# Designing a minibinder against a SnoaL-like domain

The target is a SnoaL-like domain-containing protein from Hyphomicrobiales.

Target sequence: MPGLDIREIVRAANDRWNAAFNSGDAAAVAALYTSDGTVLPPDHAVVKGTAAIADFWAGFISAGVKDHDIELLDAQDGGDMAYSSGKWWATGLGEDGKALRFEGTIVTIFRRQPDGSWKTCLHTWN

Starting binder sequence: MASKRSGRKLRKRIRRLARSDDPAARGVAHVKLGAYRRLVERGEVEDPEADRHLRRVEREVAAAQ

Here is the predicted structure of the unmutated complex.
Amino acid sequence: MPGLDIREIVRAANDRWNAAFNSGDAAAVAALYTSDGTVLPPDHAVVKGTAAIADFWAGFISAGVKDHDIELLDAQDGGDMAYSSGKWWATGLGEDGKALRFEGTIVTIFRRQPDGSWKTCLHTWN
Amino acid sequence: MASKRSGRKLRKRIRRLARSDDPAARGVAHVKLGAYRRLVERGEVEDPEADRHLRRVEREVAAAQ
């Protein structure tokens, strides 16, 4: 079998995103999106395109958000498109110097690229 | 007994971030708000007015849209 099942494909994509974000490299994070990729944060902003996405995630990294991880809940194969849902968490430092845990839920949509890699085209969370 | 963490500085920071015109800052406000709510629910932050404070911040986040 030359391919992985869709859960393993999505898990690998999440692992790449986690590694890039946790390394503090906003440009590496943005490179995991399609050129027309879209991030929809819960405050109703629309962040579109890899340059804006890099600036957006740089803001989170600069604010000290780290240790991001995802528990995959569901993945669906749509051919050259895939979607997933999951639980995410991260950490940061509170204003009192104590640890602060962030968490929520996430939906991502991926598009298979001509080279066979998978990139994020839509990303939203709460 | 260990004392609970104070929520006042964290609430002030969340409100400041929520009022920003930078989407990343508002995103950080959102995740900190969720964390604050959970700390109060677990009894780790002392805030007898927490429900009112959280609703105020949520309105401010929504209004910044």
């Amino acid at each position: 079998m030359p391919g992985l099942d869709i859960r393993e494909i999505v898990r690998a994509a999440n692992d790449r995103w986690n590694a890039a974000f946790n390394s503090g490299d906003a440009a590496a994070v943005a490179a995991l999106y399609t050129s027309d990729g879209t991030v929809l944060p819960p405050d109703h902003a629309v962040v579109k395109g890899t340059a804006a996405i890099a600036d957006f995630w740089a803001g989170f990294i600069s604010a000290g958000v780290k240790d991001h991880d995802i528990e995959l809940l569901d993945a669906q194969d749509g051919g050259d498109m895939a979607y997933s849902s999951g639980k995410w968490w991260a950490t940061g430092l509170g204003e009192d110097g104590k640890a602060l845990r962030f968490e929520g839920t996430i939906v991502t949509i991926f598009r298979r690229q001509p080279d066979g890699s998978w990139k994020t085209c839509l990303h939203t969370w709460n | 007994m260990a004392s609970k963490r104070s929520g006042r500085k964290l609430r002030k920071r969340i409100r400041r971030l929520a009022r920003s015109d930078d989407p990343a800052a508002r995103g950080v406000a959102h995740v900190k708000l969720g964390a604050y709510r959970r700390l109060v629910e677990r009894g780790e932050v002392e805030d007898p007015e927490a429900d009112r404070h959280l609703r105020r911040v949520e309105r401010e986040v929504a209004a910044a849209q």

None of these binders has been made or tested, and all structures and binding effects are computed predictions.

## Helix 2 and the target's aromatic surface

Which direction does the affinity for the target move with the binder changes V28->I, H30->R and K32->Y?

Prediction: Upward, and this mutant becomes the running best. Y32 gives up the lysine's salt bridge to target E95 but keeps target F102, adding contact with L100 and a hydrogen bond to the L93 backbone. I28 meets target F60 and A63 as valine did, while R30 keeps target P42 and loses N126. No single change can be credited.

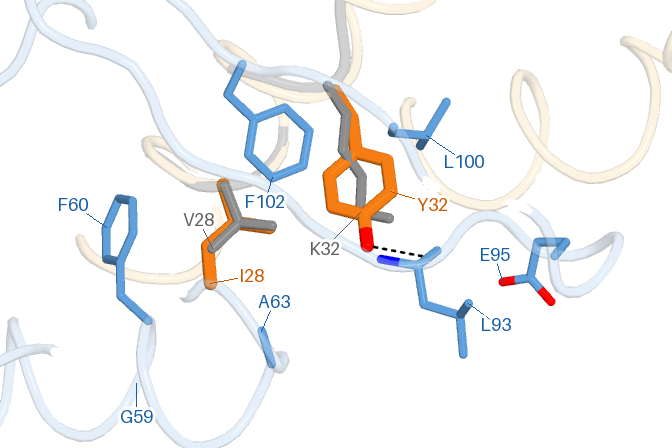
K32->Y and V28->I near target F60, A63, L93 and F102, with old side chains gray, new ones orange and target residues blue. Only one of the repeated predictions is pictured each time, with dashes for its possible hydrogen bonds; the discussion ignores those that don't recur across predictions.

How does R38->M look for binding?

Prediction: Very poor; modelled binding deteriorates sharply. Binder R38 forms a salt bridge with target E103 and a hydrogen bond to the backbone of target R101. Methionine's side chain can do neither, and the mutant cannot be placed reliably on the target, which suggests that these polar contacts anchor helix 2.

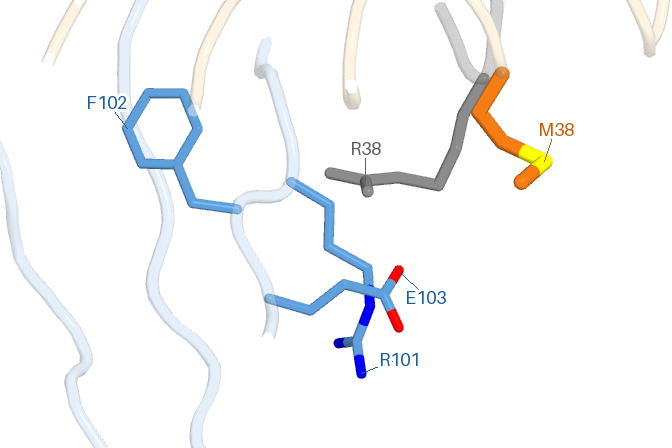
R38->M, laid onto the earlier design's pose, beside target R101, F102 and E103.

Does A24->I strengthen how the binder holds onto the target?

Prediction: No, binding is expected to get much weaker. Binder A24 nestles against target F56, G59 and F60. Isoleucine loses F60, while binder P23 loses target F56 and binder V31 loses target W88. The branched side chain probably props the helix away from a surface that alanine lets it approach closely.

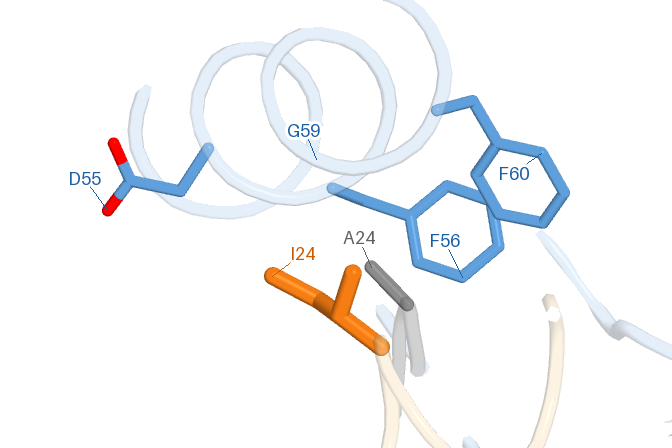
A24->I beside target D55, F56, G59 and F60.

Which way does affinity move with R30->W?

Prediction: Steeply downward. Tryptophan keeps the arginine's contact with target P42 and adds D43, but binder A24 loses touch with target G59 and F60. Fitting a large, rigid ring against this target loop may shift the start of helix 2 out of place.

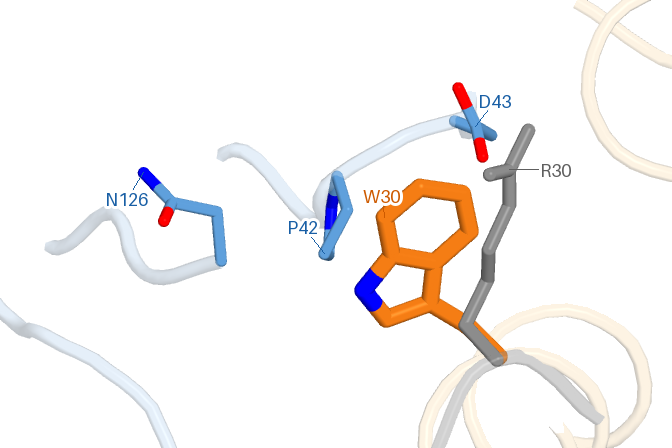
R30->W beside target P42, D43 and N126.

How does I28->V look for binding?

Prediction: Promising, as computed binding improves. Both side chains rest on target F60 and A63, and binder A24 even loses its contact with F60, so the contacts do not explain the gain. Valine may simply fit the space more comfortably. The running best now carries the restored V28 together with R30 and Y32.

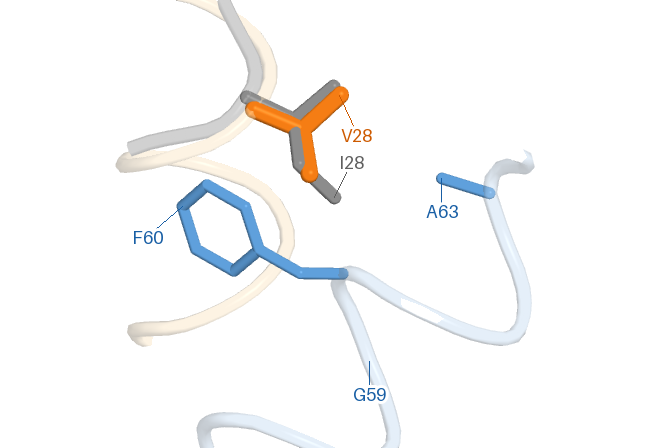
I28->V beside target G59, F60 and A63.

## The two ends of the helix 2 contact face

Do R5->Q, G27->L and R38->N strengthen the binder's hold?

Prediction: No, modelled binding is far weaker, and the binder sits differently. The salt bridges from R5 to target D96 and from R38 to target E103 disappear. Q5 instead meets target G104 and T105, and N38 hydrogen-bonds to target D74. L27 lies against target Y83, whereas glycine grazed D43 and F60. These new contacts apparently cannot replace the original arrangement.

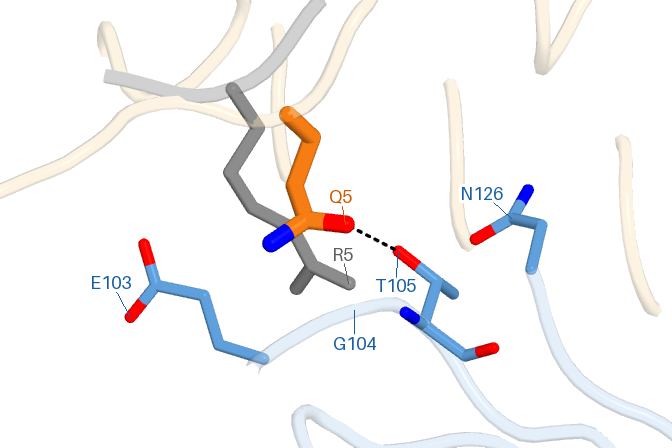
R5->Q near target G104 and T105, with the old binder laid onto the new pose.

Where does affinity go with A24->Q?

Prediction: Far downward. In the running best, A24 lies against target F56 and G59, but with glutamine no dependable binding arrangement emerges. As with isoleucine, the likely trouble is size, here compounded by bringing a polar amide onto a largely nonpolar patch.

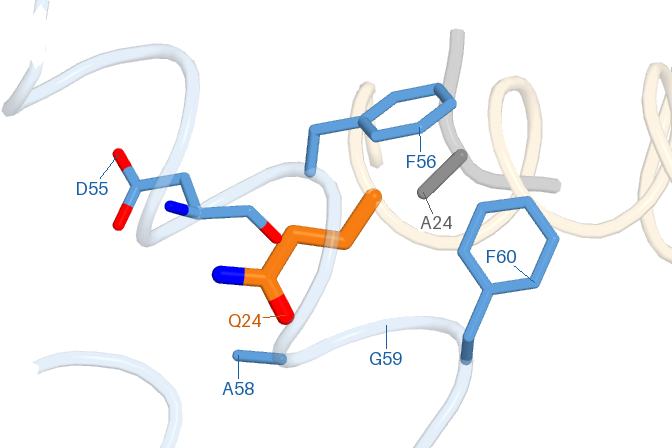
A24->Q beside target F56, G59 and F60.

How does G27->I look for binding?

Prediction: Poor, with a large loss of expected binding. Binder G27 only brushes target D43 and F60, yet isoleucine here leaves the binder's position uncertain. A residue with little contact can still matter: glycine probably leaves the clearance that its neighbors need to reach the target.

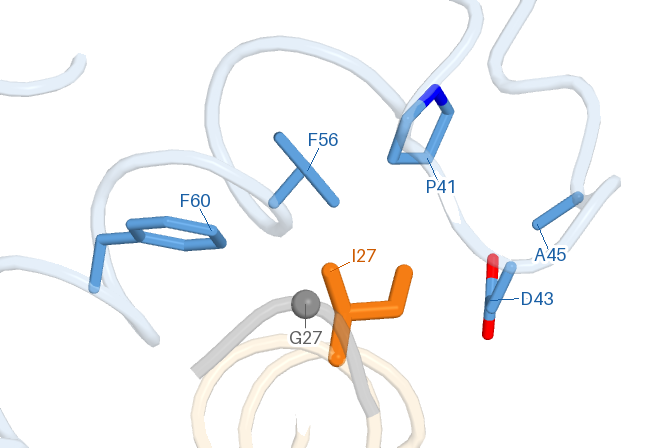
G27->I among target D43, A45, F56 and F60.

Do G27->S, A35->T, L39->Y and R42->I tighten the hold on the target?

Prediction: No, computed binding weakens greatly. S27 hydrogen-bonds to target D43 and meets F56 and F60. T35 keeps alanine's contacts with target L100 and F102, Y39 leans more fully on L100, and both hydrogen-bond to the target R101 backbone. However, I42 drops a marginal contact with target E103, and binder R5 loses its links to target D96 and K98. Gains along helix 2 may come at the expense of helix 1.

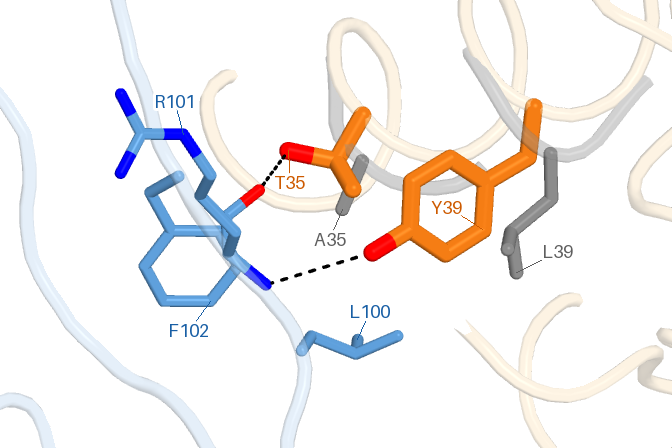
A35->T and L39->Y beside target L100, R101 and F102.

Which direction does affinity take with K12->R, A24->N and V28->I?

Prediction: Sharply downward, with no trustworthy placement of the binder. Binder K12 has no lasting target contact to lose, so suspicion falls on the changes facing target F56, G59, F60 and A63. Enlarging A24 and having isoleucine at 28 are each unfavorable in earlier single changes, although their shares here cannot be separated.

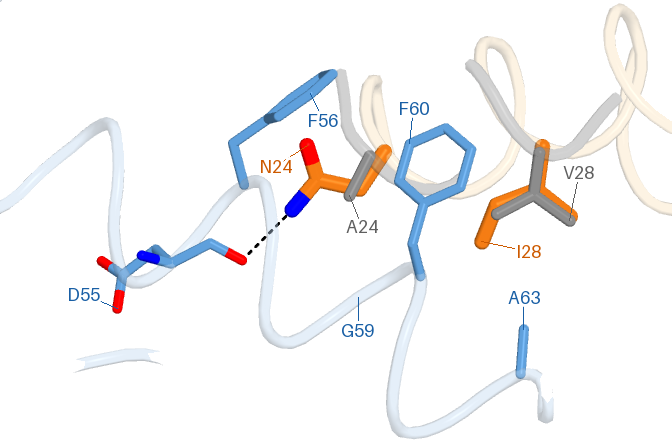
A24->N and V28->I beside target F56, G59, F60 and A63.

How do P23->V, R26->M and R38->Y look for binding?

Prediction: Very poor; expected binding falls away, and the bound arrangement is unresolved. Binder P23 normally touches target F56, while R26 and R38 pair with target D43 and E103, respectively. Neutral replacements cannot form either salt bridge, plausibly loosening both ends of helix 2's contact face at once.

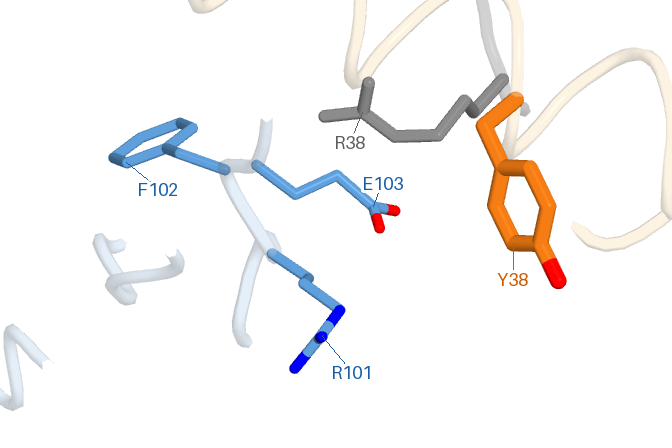
R38->Y, laid onto the earlier design's pose, near target R101, F102 and E103.

Do A24->T, R30->L, Y32->F and R38->G strengthen binding?

Prediction: No, it is modelled as much weaker, with no reliable docking position. Threonine adds a branch near target F56 and G59, and leucine replaces the arginine on target P42. Phenylalanine lacks the hydroxyl that presumably links Y32 to the target L93 backbone, and glycine removes the partner of target E103. Several of these could contribute.

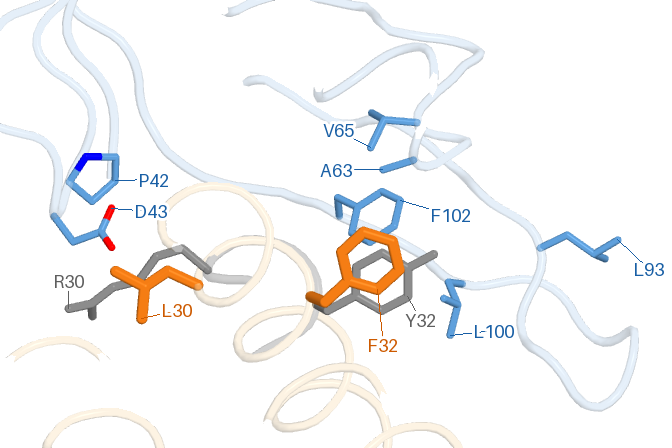
Y32->F and R30->L with target P42, L93, L100 and F102.

## The surface around target F102

Which way does the affinity for the target move with V31->L?

Prediction: Upward, and L31 joins the running best. Leucine keeps valine's contacts with target F60, W88 and F102 and extends to target V65. Binder A24 also regains target F60, and binder R5 picks up target L100. The longer side chain seems to reach further into this hydrophobic patch without crowding it.

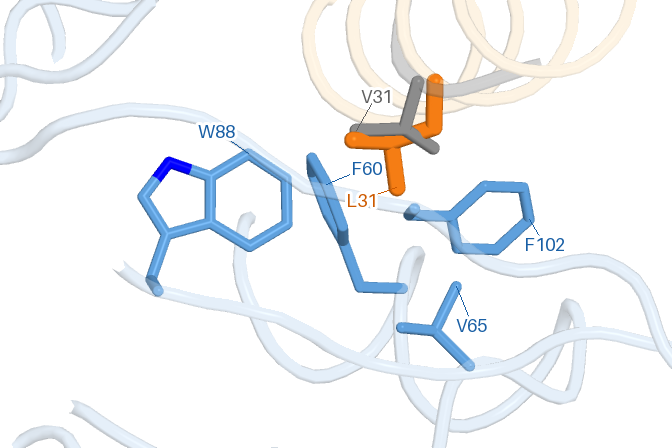
V31->L among target F60, V65, W88 and F102.

How do A24->V, Y32->W and L39->V look for binding?

Prediction: Poor; computed binding deteriorates greatly. V24 retains target F56, G59 and F60, but neighboring binder P23 loses F56, as it does with isoleucine at 24. W32 stays on target L100 and F102 without the hydrogen bond to L93, and V39 gives up a faint contact with L100. Binder R5 trades packing on target L100 for D96, and binder Q65 leaves target D43. Added bulk may be nudging the whole binder.

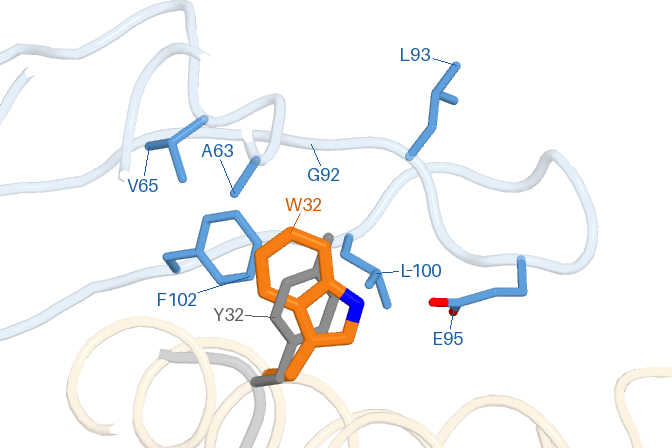
Y32->W beside target L93, E95, L100 and F102.

Do A24->S, V28->M, R38->K and Q65->L improve the binder's grip?

Prediction: No, binding is expected to weaken. S24 hydrogen-bonds to the target F56 backbone, and M28 adds target V65 and F102 to valine's contacts, though binder L31 loses V65. L65 on the binder no longer holds target D43. K38 keeps a positive charge but scarcely reaches target E103 and loses the R101 hydrogen bond, suggesting that charge alone does not reproduce arginine's contacts.

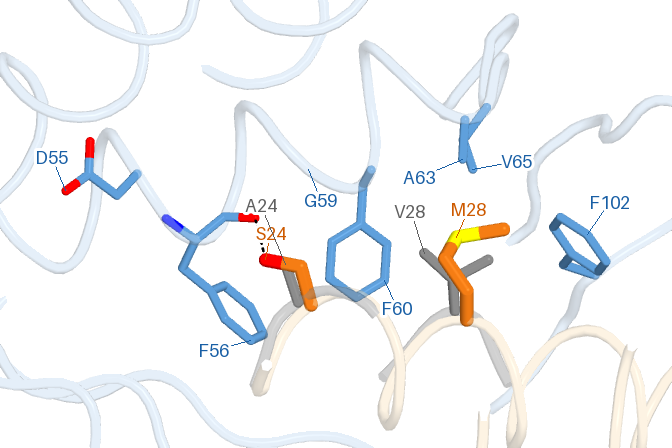
A24->S and V28->M beside target F56, F60, V65 and F102.

Where does affinity move with A2->M, R30->H, L31->S and Y32->K?

Prediction: Upward, and all four changes enter the running best. M2 just grazes target L100, and H30 stays on target P42. S31 retains only target F102 from leucine's hydrophobic patch. K32 keeps target F102 and the L93 hydrogen bond but loses L100. Elsewhere, binder S3 and R5 lose hydrogen bonds to the target's K98–A99 stretch, while binder S6 gains a hydrogen bond and K9 a salt bridge to target D96. The thinner packing does not explain the gain. The rearranged helix 1 contacts might, but no change is isolated.

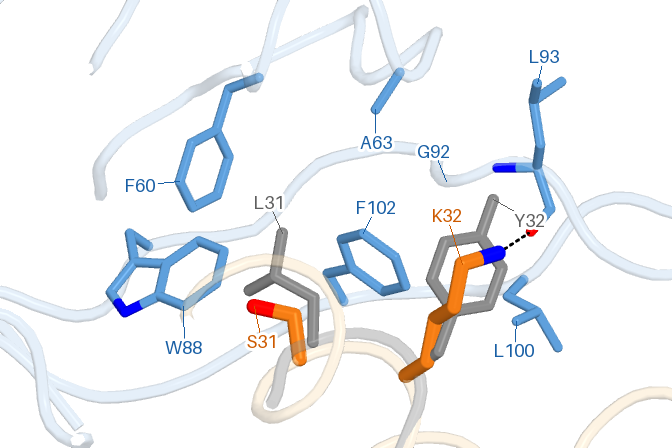
Y32->K and L31->S with target F60, W88, L93, L100 and F102.

## Charged and nonpolar contacts across both helices

How do R5->T, K9->G, R26->I and R38->P look for binding?

Prediction: Very poor, with far weaker modelled binding and no credible bound position. Each change removes a salt bridge: R5 and K9 pair with target D96, R26 with target D43, and R38 with target E103. Glycine and proline also tend to destabilize helices, so the binder may lose some of its shape along with its charge complementarity.

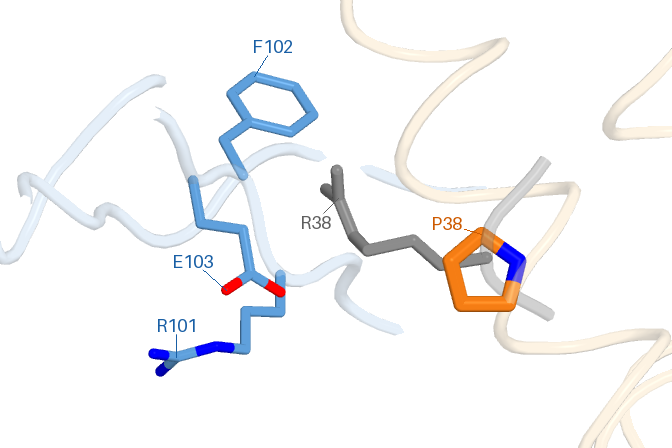
R38->P, laid onto the earlier design's pose, beside target R101, F102 and E103.

Do V28->F, K32->Y and A35->E strengthen the hold on the target?

Prediction: No, expected binding drops steeply, and the binder's placement is unclear. Tyrosine at 32 is accommodated in earlier running bests, making the other changes likelier causes. Phenylalanine may overfill valine's space at target F60 and A63, while glutamate puts a charge where alanine meets the nonpolar target L100 and F102.

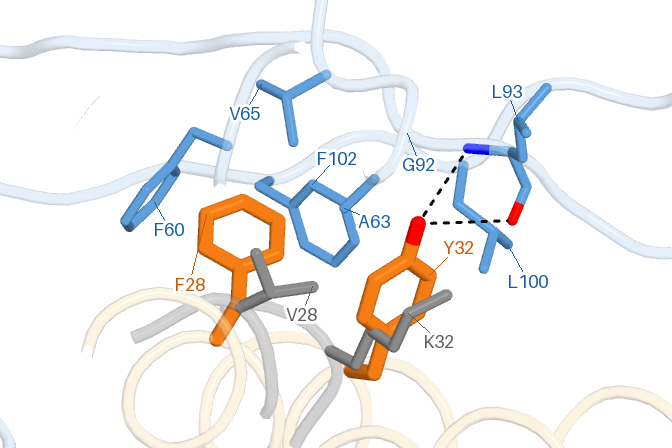
K32->Y and V28->F near target F60, A63, L93 and F102.

Which direction does affinity move with L10->Y, R13->L, P23->I and S31->Y?

Prediction: Far downward, with no well-defined complex, so the running best stands. Leucine at 13 removes a salt bridge to target E95. The other changes enlarge side chains already touching the target: L10 on target L100, P23 on F56 and S31 on F102. Crowding and the lost charge are both plausible causes.

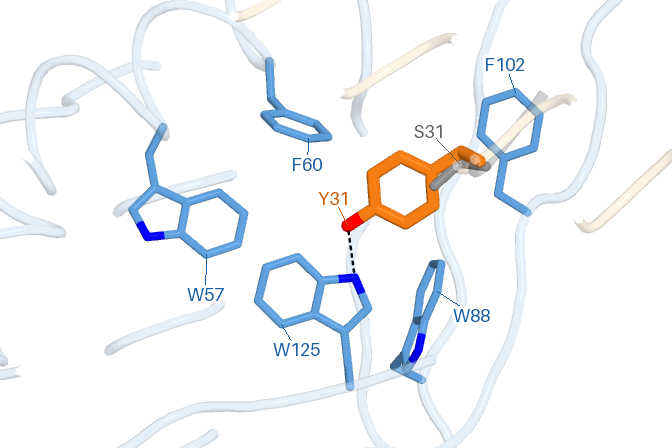
S31->Y among target W57, F60, W88, F102 and W125.

## The whole interface

The overall best is the mutant made with A2->M, R30->H, L31->S and Y32->K. Because positions 28, 30 and 32 have returned to their original residues, it differs from the start only by A2->M and V31->S. Its predicted binding is nevertheless far better, and its modelled interface is well defined.

Final binder sequence: MMSKRSGRKLRKRIRRLARSDDPAARGVAHSKLGAYRRLVERGEVEDPEADRHLRRVEREVAAAQ

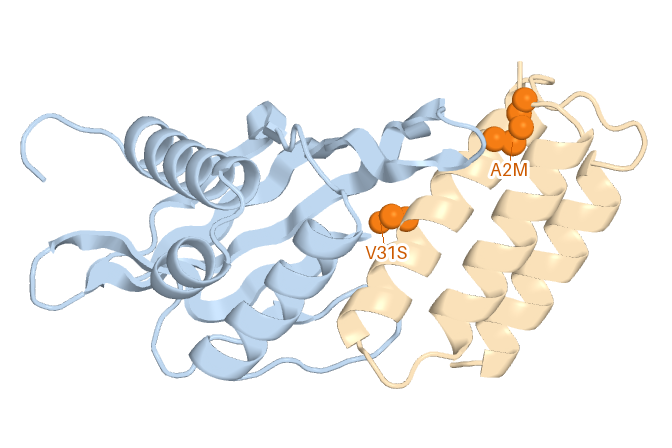
The final complex, with the target pale blue, the binder pale orange and the side chains that differ from the start as orange spheres.

The predictions favor a binder whose helix 2 lays compact side chains against the target's nonpolar surface. That means A24 against target F56, G59 and F60, glycine at 27, V28 on target F60 and A63, and A35 on target L100 and F102. Single changes support the first three choices, whereas the case for A35 rests on combined changes.

Around this face, the predictions favor positive side chains opposite the target's acidic ones. The clearest case is binder R38, which engages both target E103 and the R101 backbone. Binder R26 pairs with target D43, while on helix 1, R5 and K9 pair with target D96 and R13 with target E95, though none of these is changed alone.

Binder positions 30 to 32 allow more variety. Favored designs carry histidine or arginine at 30 and lysine or tyrosine at 32, either of which hydrogen-bonds to the target L93 backbone. At 31, leucine improves on valine, yet the best design carries serine, so extensive hydrophobic packing there appears optional.

The predictions argue against added bulk at binder positions 24, 27 and 28, tryptophan at 30, and replacing R38. They also suggest judging each new contact by what it displaces elsewhere in the interface.